Mutational analysis of a minibinder against a bacterial gamma-glutamylcyclotransferase

Target gamma-glutamylcyclotransferase: MPRYFAFGSNMNAERMHERLGWSAKRFAATLPDFRLLFNKQVPSGRWCVANIMPAPGQTVEGIAYTVKHRDLNVLDGYEGVAEGHYERLPVTVFTASGEAFAAIAYSALKTGPEFPPTREYLNHLLTGQPLLSTNYFQWLQQTQVYNETPAKEQHWLSE

Starting minibinder, 66 residues: MKYPKGTPEWRAWVREEKEKEKERKLREVERLQKEQGFKTFDKKIFEKAFERGYSVDTILQSLYFQ

Structure prediction before any mutation:
Amino acid sequence: MPRYFAFGSNMNAERMHERLGWSAKRFAATLPDFRLLFNKQVPSGRWCVANIMPAPGQTVEGIAYTVKHRDLNVLDGYEGVAEGHYERLPVTVFTASGEAFAAIAYSALKTGPEFPPTREYLNHLLTGQPLLSTNYFQWLQQTQVYNETPAKEQHWLSE
Amino acid sequence: MKYPKGTPEWRAWVREEKEKEKERKLREVERLQKEQGFKTFDKKIFEKAFERGYSVDTILQSLYFQ
């Protein structure tokens, strides 16, 4: 069964369950010689979501999911692979014990200048906390966020 | 102004306004989906994001991308 390495909002297990329709097994994994950044604009262009780029000496922490081959096709749809937004990137990642394994990550193709994510988006990444190191989680918590008017627009919908 | 909060008339008005707003957000989400070339549309994710009161931006991010 293929492995998918999530470093962005798919570290939120509920979000992955919603996208795949089932809860895949998952565990902590690290991707050396890459860095996490926010340089992929959302469709509206107002703020950015997560991406990775090569960066010798740096390490991205994330969550590896054991998925079905068809699940990668589902993820391709959400990532806009056919539309040239993200591409599948074969990577070597490591378990907490240092065991290497092959996985698929998604890296962005249509990128621009770095710009902060929203609080709502960053919160998806922060749900990875049980599987992230203390130092990485604390560093991630310090991410500057784009302070847009509340993600929720309709107060009567929340009551 | 309108109906007192909590009355059946107020609840009916809220339902109507909610449906109008859902249609408005759906139209804008579909417009941006077409502009970006996406072929995938997860109706269940749209419905859940709308019920949470999310802006069009946040709905789109719920639907697409890392």

The binder's C-terminal Phe65 and Gln66 lay among target Phe7, Val49, Glu79 and Tyr86. Its second helix faced target Glu14, Glu18 and Arg19, its third reached Ser44 and Glu120, and its long first helix touched Trp156 and Pro43. All structures and binding effects were computed rather than measured. Each mutant was made from, and compared with, the best design so far, termed the reference.

1. D42N replaced a loop aspartate that touched and hydrogen-bonded to target Tyr78. With this mutation, the predicted association improved greatly, and the mutant became the reference. Asn42 kept those contacts and added a hydrogen bond to the backbone of target Glu18. An amide can donate to a carbonyl where a carboxylate cannot, and losing the charge may also have eased repulsion.

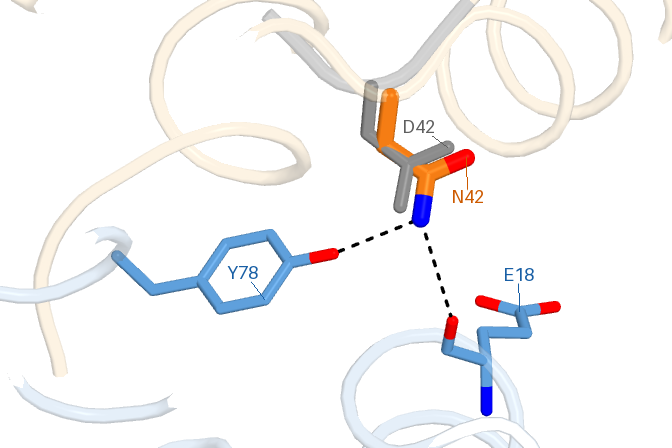
D42N beside target Glu18 and Tyr78, with the old side chain gray, the new one orange and target residues blue. Here and below, any dashes link polar atoms that lie close in one sampled model; only those that persist from model to model count as bonds in the text.

2. N42M/D57N/F65V altered that asparagine, Asp57, which hydrogen-bonded to target Ser44, and Phe65, which nestled among target Lys40, Val42, Pro43, Val49, His85 and Tyr86. The mutant was predicted to bind far less tightly. It could not be placed reliably on the target, so lost aromatic packing was only one possible cause.

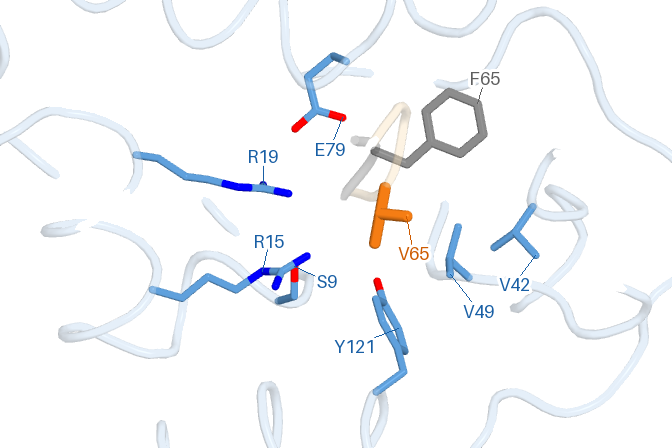
F65V with target Arg15, Arg19, Val42 and Val49.

3. R31E/F65G/Q66S changed Arg31, which had no lasting contact, Phe65, and Gln66, which hydrogen-bonded to target Tyr4 and the Tyr106 backbone. Modelled binding was much weaker than in the reference. Gly65 retained only backbone hydrogen bonds, while Ser66 bonded to target Glu79. Emptying the space filled by the phenyl ring probably contributed.

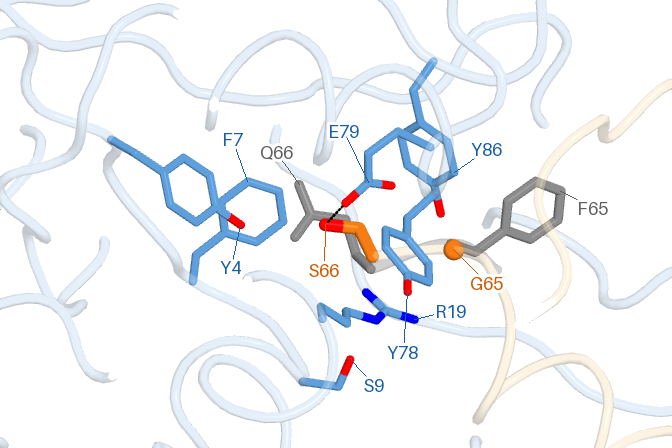
F65G/Q66S with target Tyr4, Tyr78, Glu79 and Tyr86.

4. E51D shortened a second-helix glutamate that grazed target Leu157. The computed association deteriorated. Asp51 had no persistent partner, and binder Glu21 and Ser62 lost interactions with target Trp156 and Arg15, respectively. The local contacts explained little, although aspartate's poorer helix propensity may have mattered.

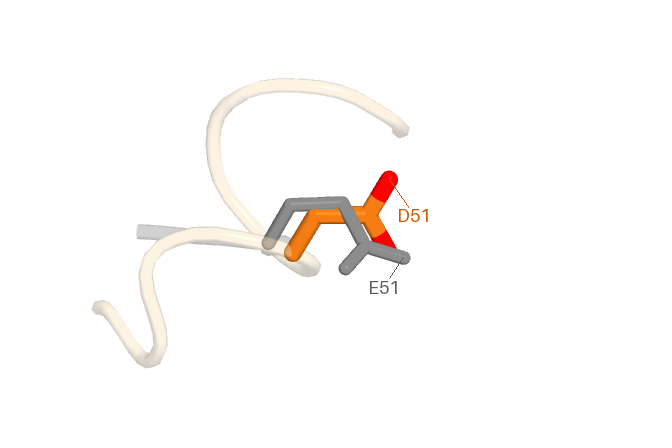
E51D, with no target residue near enough to draw.

5. N42S/K48S/F65L replaced Asn42, Phe65 and the second-helix Lys48, which formed salt bridges with target Glu14 and Glu18. The mutant was expected to bind far less tightly. Ser42 touched target Tyr78 without hydrogen bonding, Ser48 offered only a hydrogen bond to Glu18, and Leu65 packed against just Val49 and Tyr86. Any of these losses could have contributed.

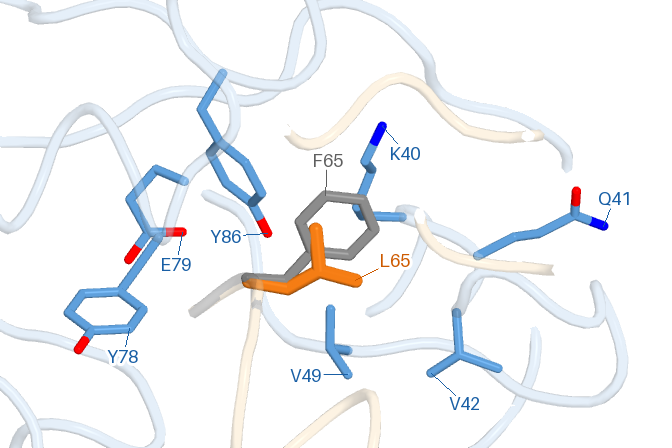
F65L with target Lys40, Val42, Val49 and Tyr86.

6. E21R/L32D/K39R changed first-helix Glu21 and Leu32, which rested on target Trp156 and Ser44, and loop Lys39, which brushed target Glu83. Predicted binding was far weaker than in the reference. No dependable complex emerged, though placing a charge where leucine had packed was a plausible liability.

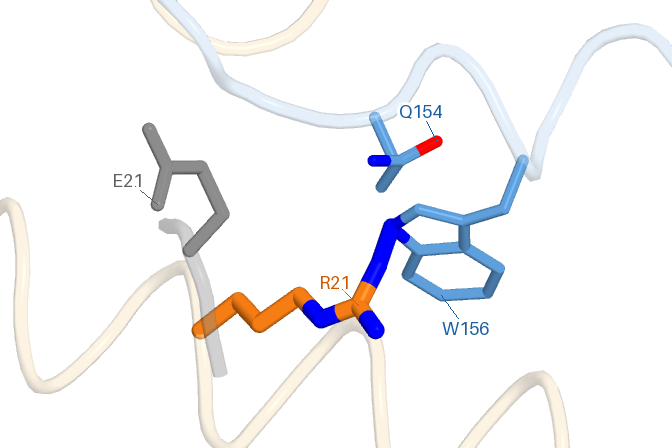
E21R with target Gln154 and Trp156.

7. Q66N shortened the terminal side chain that reached target Tyr4 and Tyr106. The modelled association seemed to hold, and the reference was retained. Asn66 lost those hydrogen bonds but still packed against target Phe7, Glu79 and Tyr86, with its backbone bonded to Ser9, Glu79 and Tyr121. Glutamine's extra reach thus appeared dispensable.

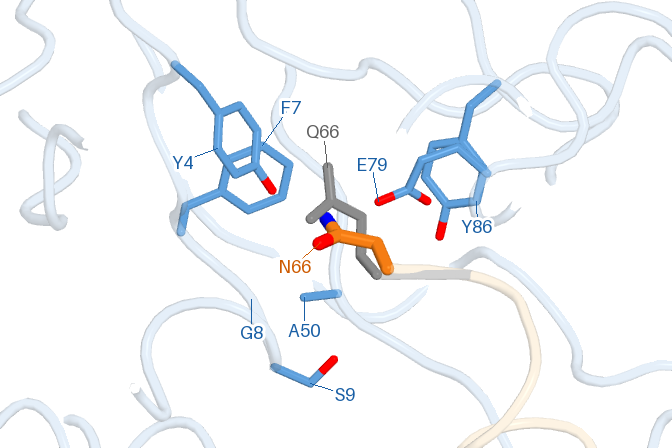
Q66N with target Tyr4, Phe7, Glu79 and Tyr86.

8. Q66R put a longer, positive side chain in place of the glutamine lying against target Phe7, Glu79 and Tyr86. The mutant was predicted to bind much less tightly and had no credible bound arrangement. Despite the nearby glutamate, the site probably lacked room for arginine.

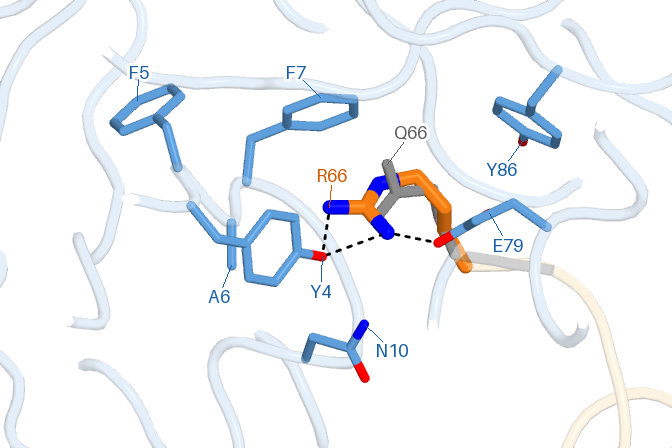
Q66R with target Tyr4, Phe7, Glu79 and Tyr86.

9. F38L/D57N/F65H altered loop Phe38, which covered target Gly80 and His85, together with Asp57 and Phe65. Computed binding was far weaker than in the reference, and the binder's position was uncertain. Histidine may have been too polar for the phenylalanine site, but its effect was not isolated.

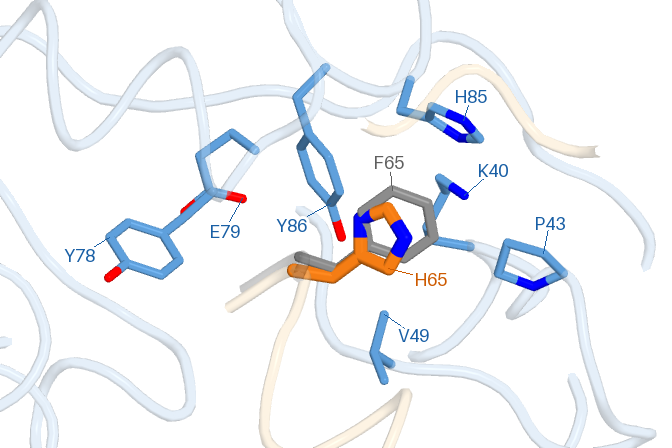
F65H with target Pro43, Val49, His85 and Tyr86.

10. W13L/K48Y/F65Y replaced Trp13, which leaned on target His155, the salt-bridging Lys48, and Phe65. The predicted association deteriorated sharply. Neither Leu13 nor Tyr48 kept a stable contact, while Tyr65 packed against target Lys40, Val49 and Tyr86 but not Val42, Pro43 or His85. The added hydroxyl was therefore only one of several possible causes.

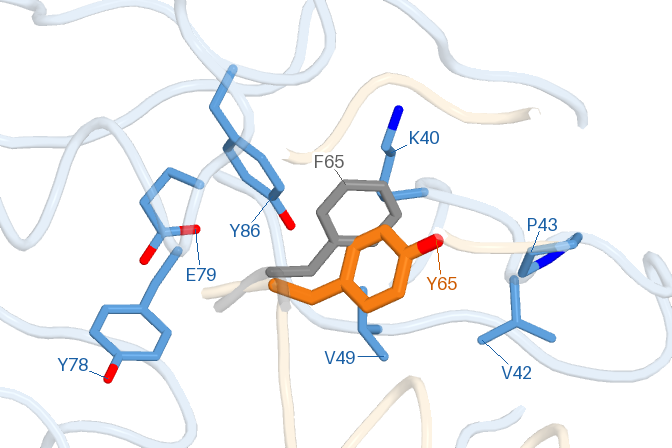
F65Y with target Lys40, Pro43, Val49 and Tyr86.

11. F50D/S62D/F65N changed Phe50, which lay against target Trp156, Ser62, which hydrogen-bonded to target Arg15 and Arg19, and Phe65. The mutant was expected to bind far less tightly. Its contacts could not be assigned reliably, but exchanging aromatic rings for small polar groups presumably sacrificed hydrophobic packing.

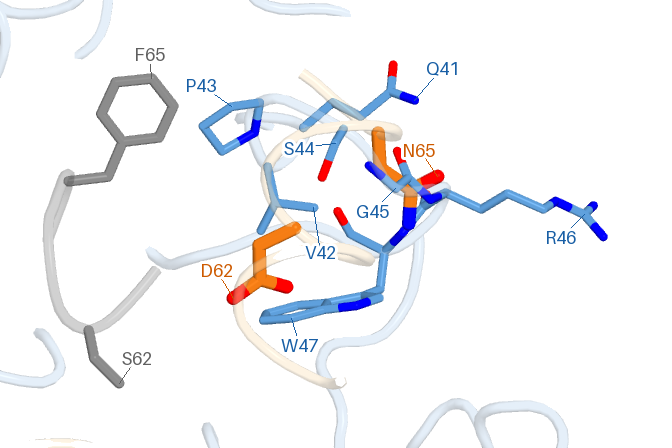
S62D/F65N overlaid on the reference pose, with target Val42, Pro43, Ser44 and Trp47.

12. Q36H/S62D/Q66S altered first-helix Gln36, which touched target Pro43, along with Ser62 and Gln66. Modelled binding was weaker than in the reference. His36 still met target Pro43, Asp62 formed a salt bridge with Arg15, and Ser66 bonded to Glu79. These contacts did not explain the decline, though binder Val14 and Leu32 lost packing elsewhere.

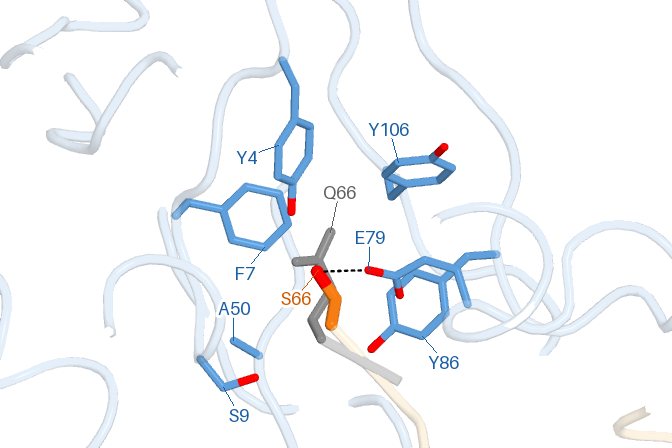
Q66S with target Ser9, Glu79 and Tyr86.

13. Q66F substituted a phenyl ring for the amide that bonded to target Tyr4 and Tyr106. The computed association deteriorated severely, leaving no trustworthy binding geometry. Together with the arginine and asparagine mutants, this suggested a size limit at the terminus.

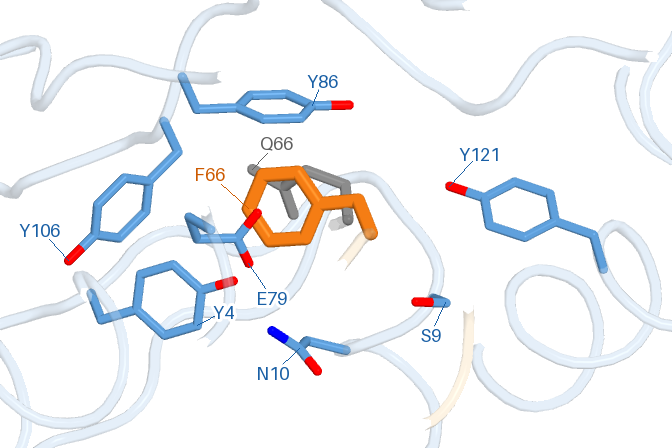
Q66F with target Tyr4, Glu79, Tyr86 and Tyr106.

14. Q36K/D57L/F65W replaced Gln36 and Asp57, which adjoined target Pro43 and Ser44, and enlarged Phe65. The mutant was predicted to bind far less tightly, and no convincing complex was obtained. Crowding by tryptophan and loss of the aspartate's hydrogen bond were both possible reasons.

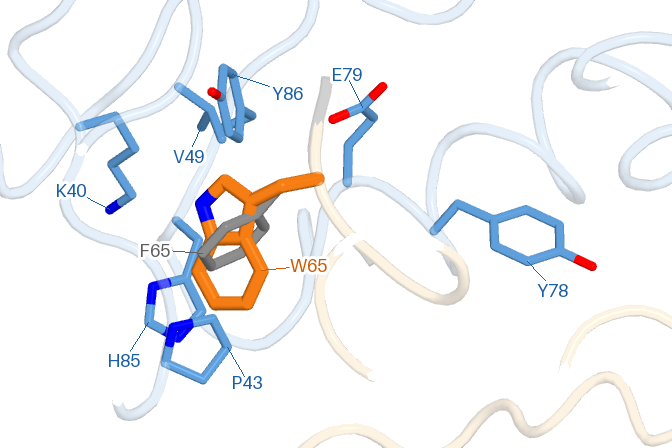
F65W with target Lys40, Pro43, Val49 and Tyr86.

15. E30L/E51D/L60V changed Glu30, which had no lasting contact, Glu51, which grazed target Leu157, and third-helix Leu60, which skimmed target Pro43 and Ser44. Predicted binding was stronger than in the reference, which this mutant replaced. Val60 now packed against target Pro43, whereas Leu30 and Asp51 gained no partners. Since E51D alone had been unfavorable, one or both accompanying mutations probably compensated for it.

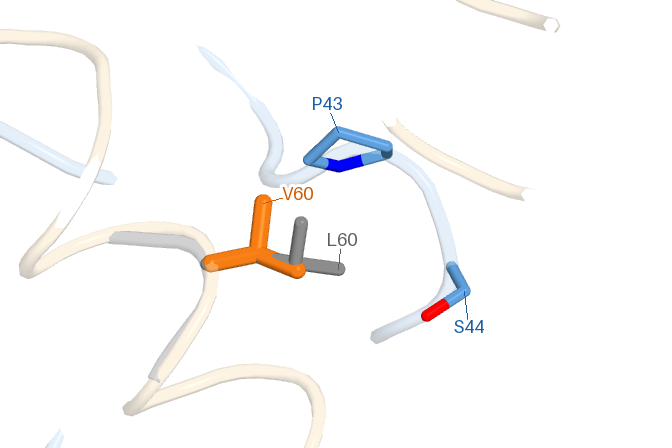
L60V with target Pro43 and Ser44.

16. V60F/S62N/Q66S altered Val60 on target Pro43, Ser62 beside target Arg15 and Arg19, and Gln66 against target Phe7, Glu79 and Tyr86. The modelled association improved, and this mutant became the reference. Phe60 stayed on target Pro43, Asn62 hydrogen-bonded to Glu120, and Ser66 bonded to Glu79 while keeping its backbone interactions. Aromatic packing on proline or the new polar contacts may have helped, but no mutation was tested alone.

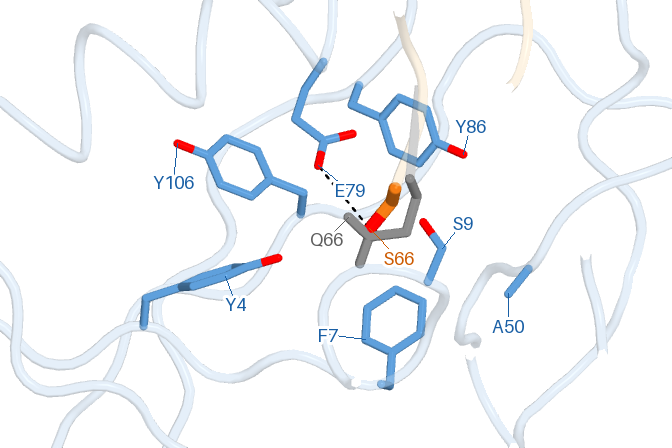
Q66S with target Phe7, Ser9, Glu79 and Tyr86.

17. K25M replaced a first-helix lysine in marginal contact with target Gln154. The mutant was predicted to bind about as tightly, and the reference was kept. Met25 found no steady partner, suggesting that this position contributed little.

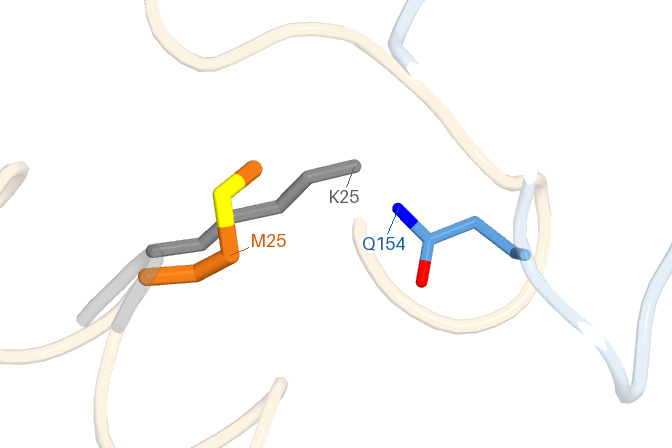
K25M with target Gln154.

The best design was mutant 16, which carried E30L/D42N/E51D/L60F/S62N/Q66S and was predicted to bind far better than the starting minibinder.

Final sequence: MKYPKGTPEWRAWVREEKEKEKERKLREVLRLQKEQGFKTFNKKIFEKAFDRGYSVDTIFQNLYFS

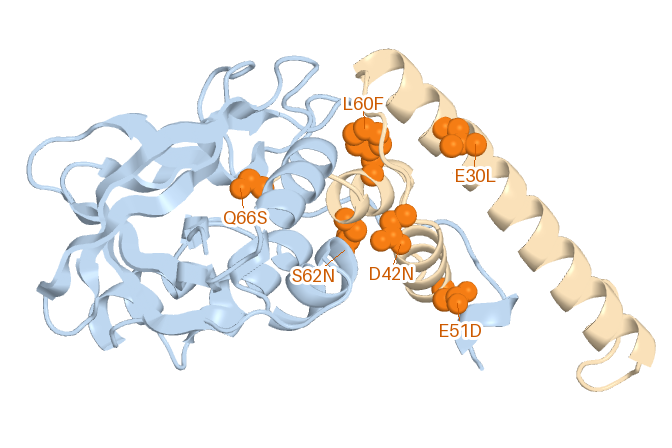
The final complex, with the target pale blue, the binder pale orange and side chains that differ from the start as orange spheres.

Overall, the predictions favored a binder anchored by its C terminus, with phenylalanine at position 65 against target Lys40, Pro43, Val49 and Tyr86. Every replacement there accompanied a large decline, although always alongside other mutations. Position 66 suited a polar residue no larger than glutamine, with its backbone bonded to target Ser9, Glu79 and Tyr121. Arginine and phenylalanine were strongly disfavored there. At position 42, a neutral amide linking target Tyr78 and the Glu18 backbone was much preferred to aspartate.

On the less direct evidence of combined mutations, the predictions also favored binder Lys48 opposite target Glu14 and Glu18, Asp57 beside target Ser44, a hydrophobic residue at position 60 against target Pro43, and Asn62 near target Glu120. They argued against acidic residues at binder positions 32, 50 and 62, and against removing the aromatic rings of binder Trp13, Phe38 and Phe50.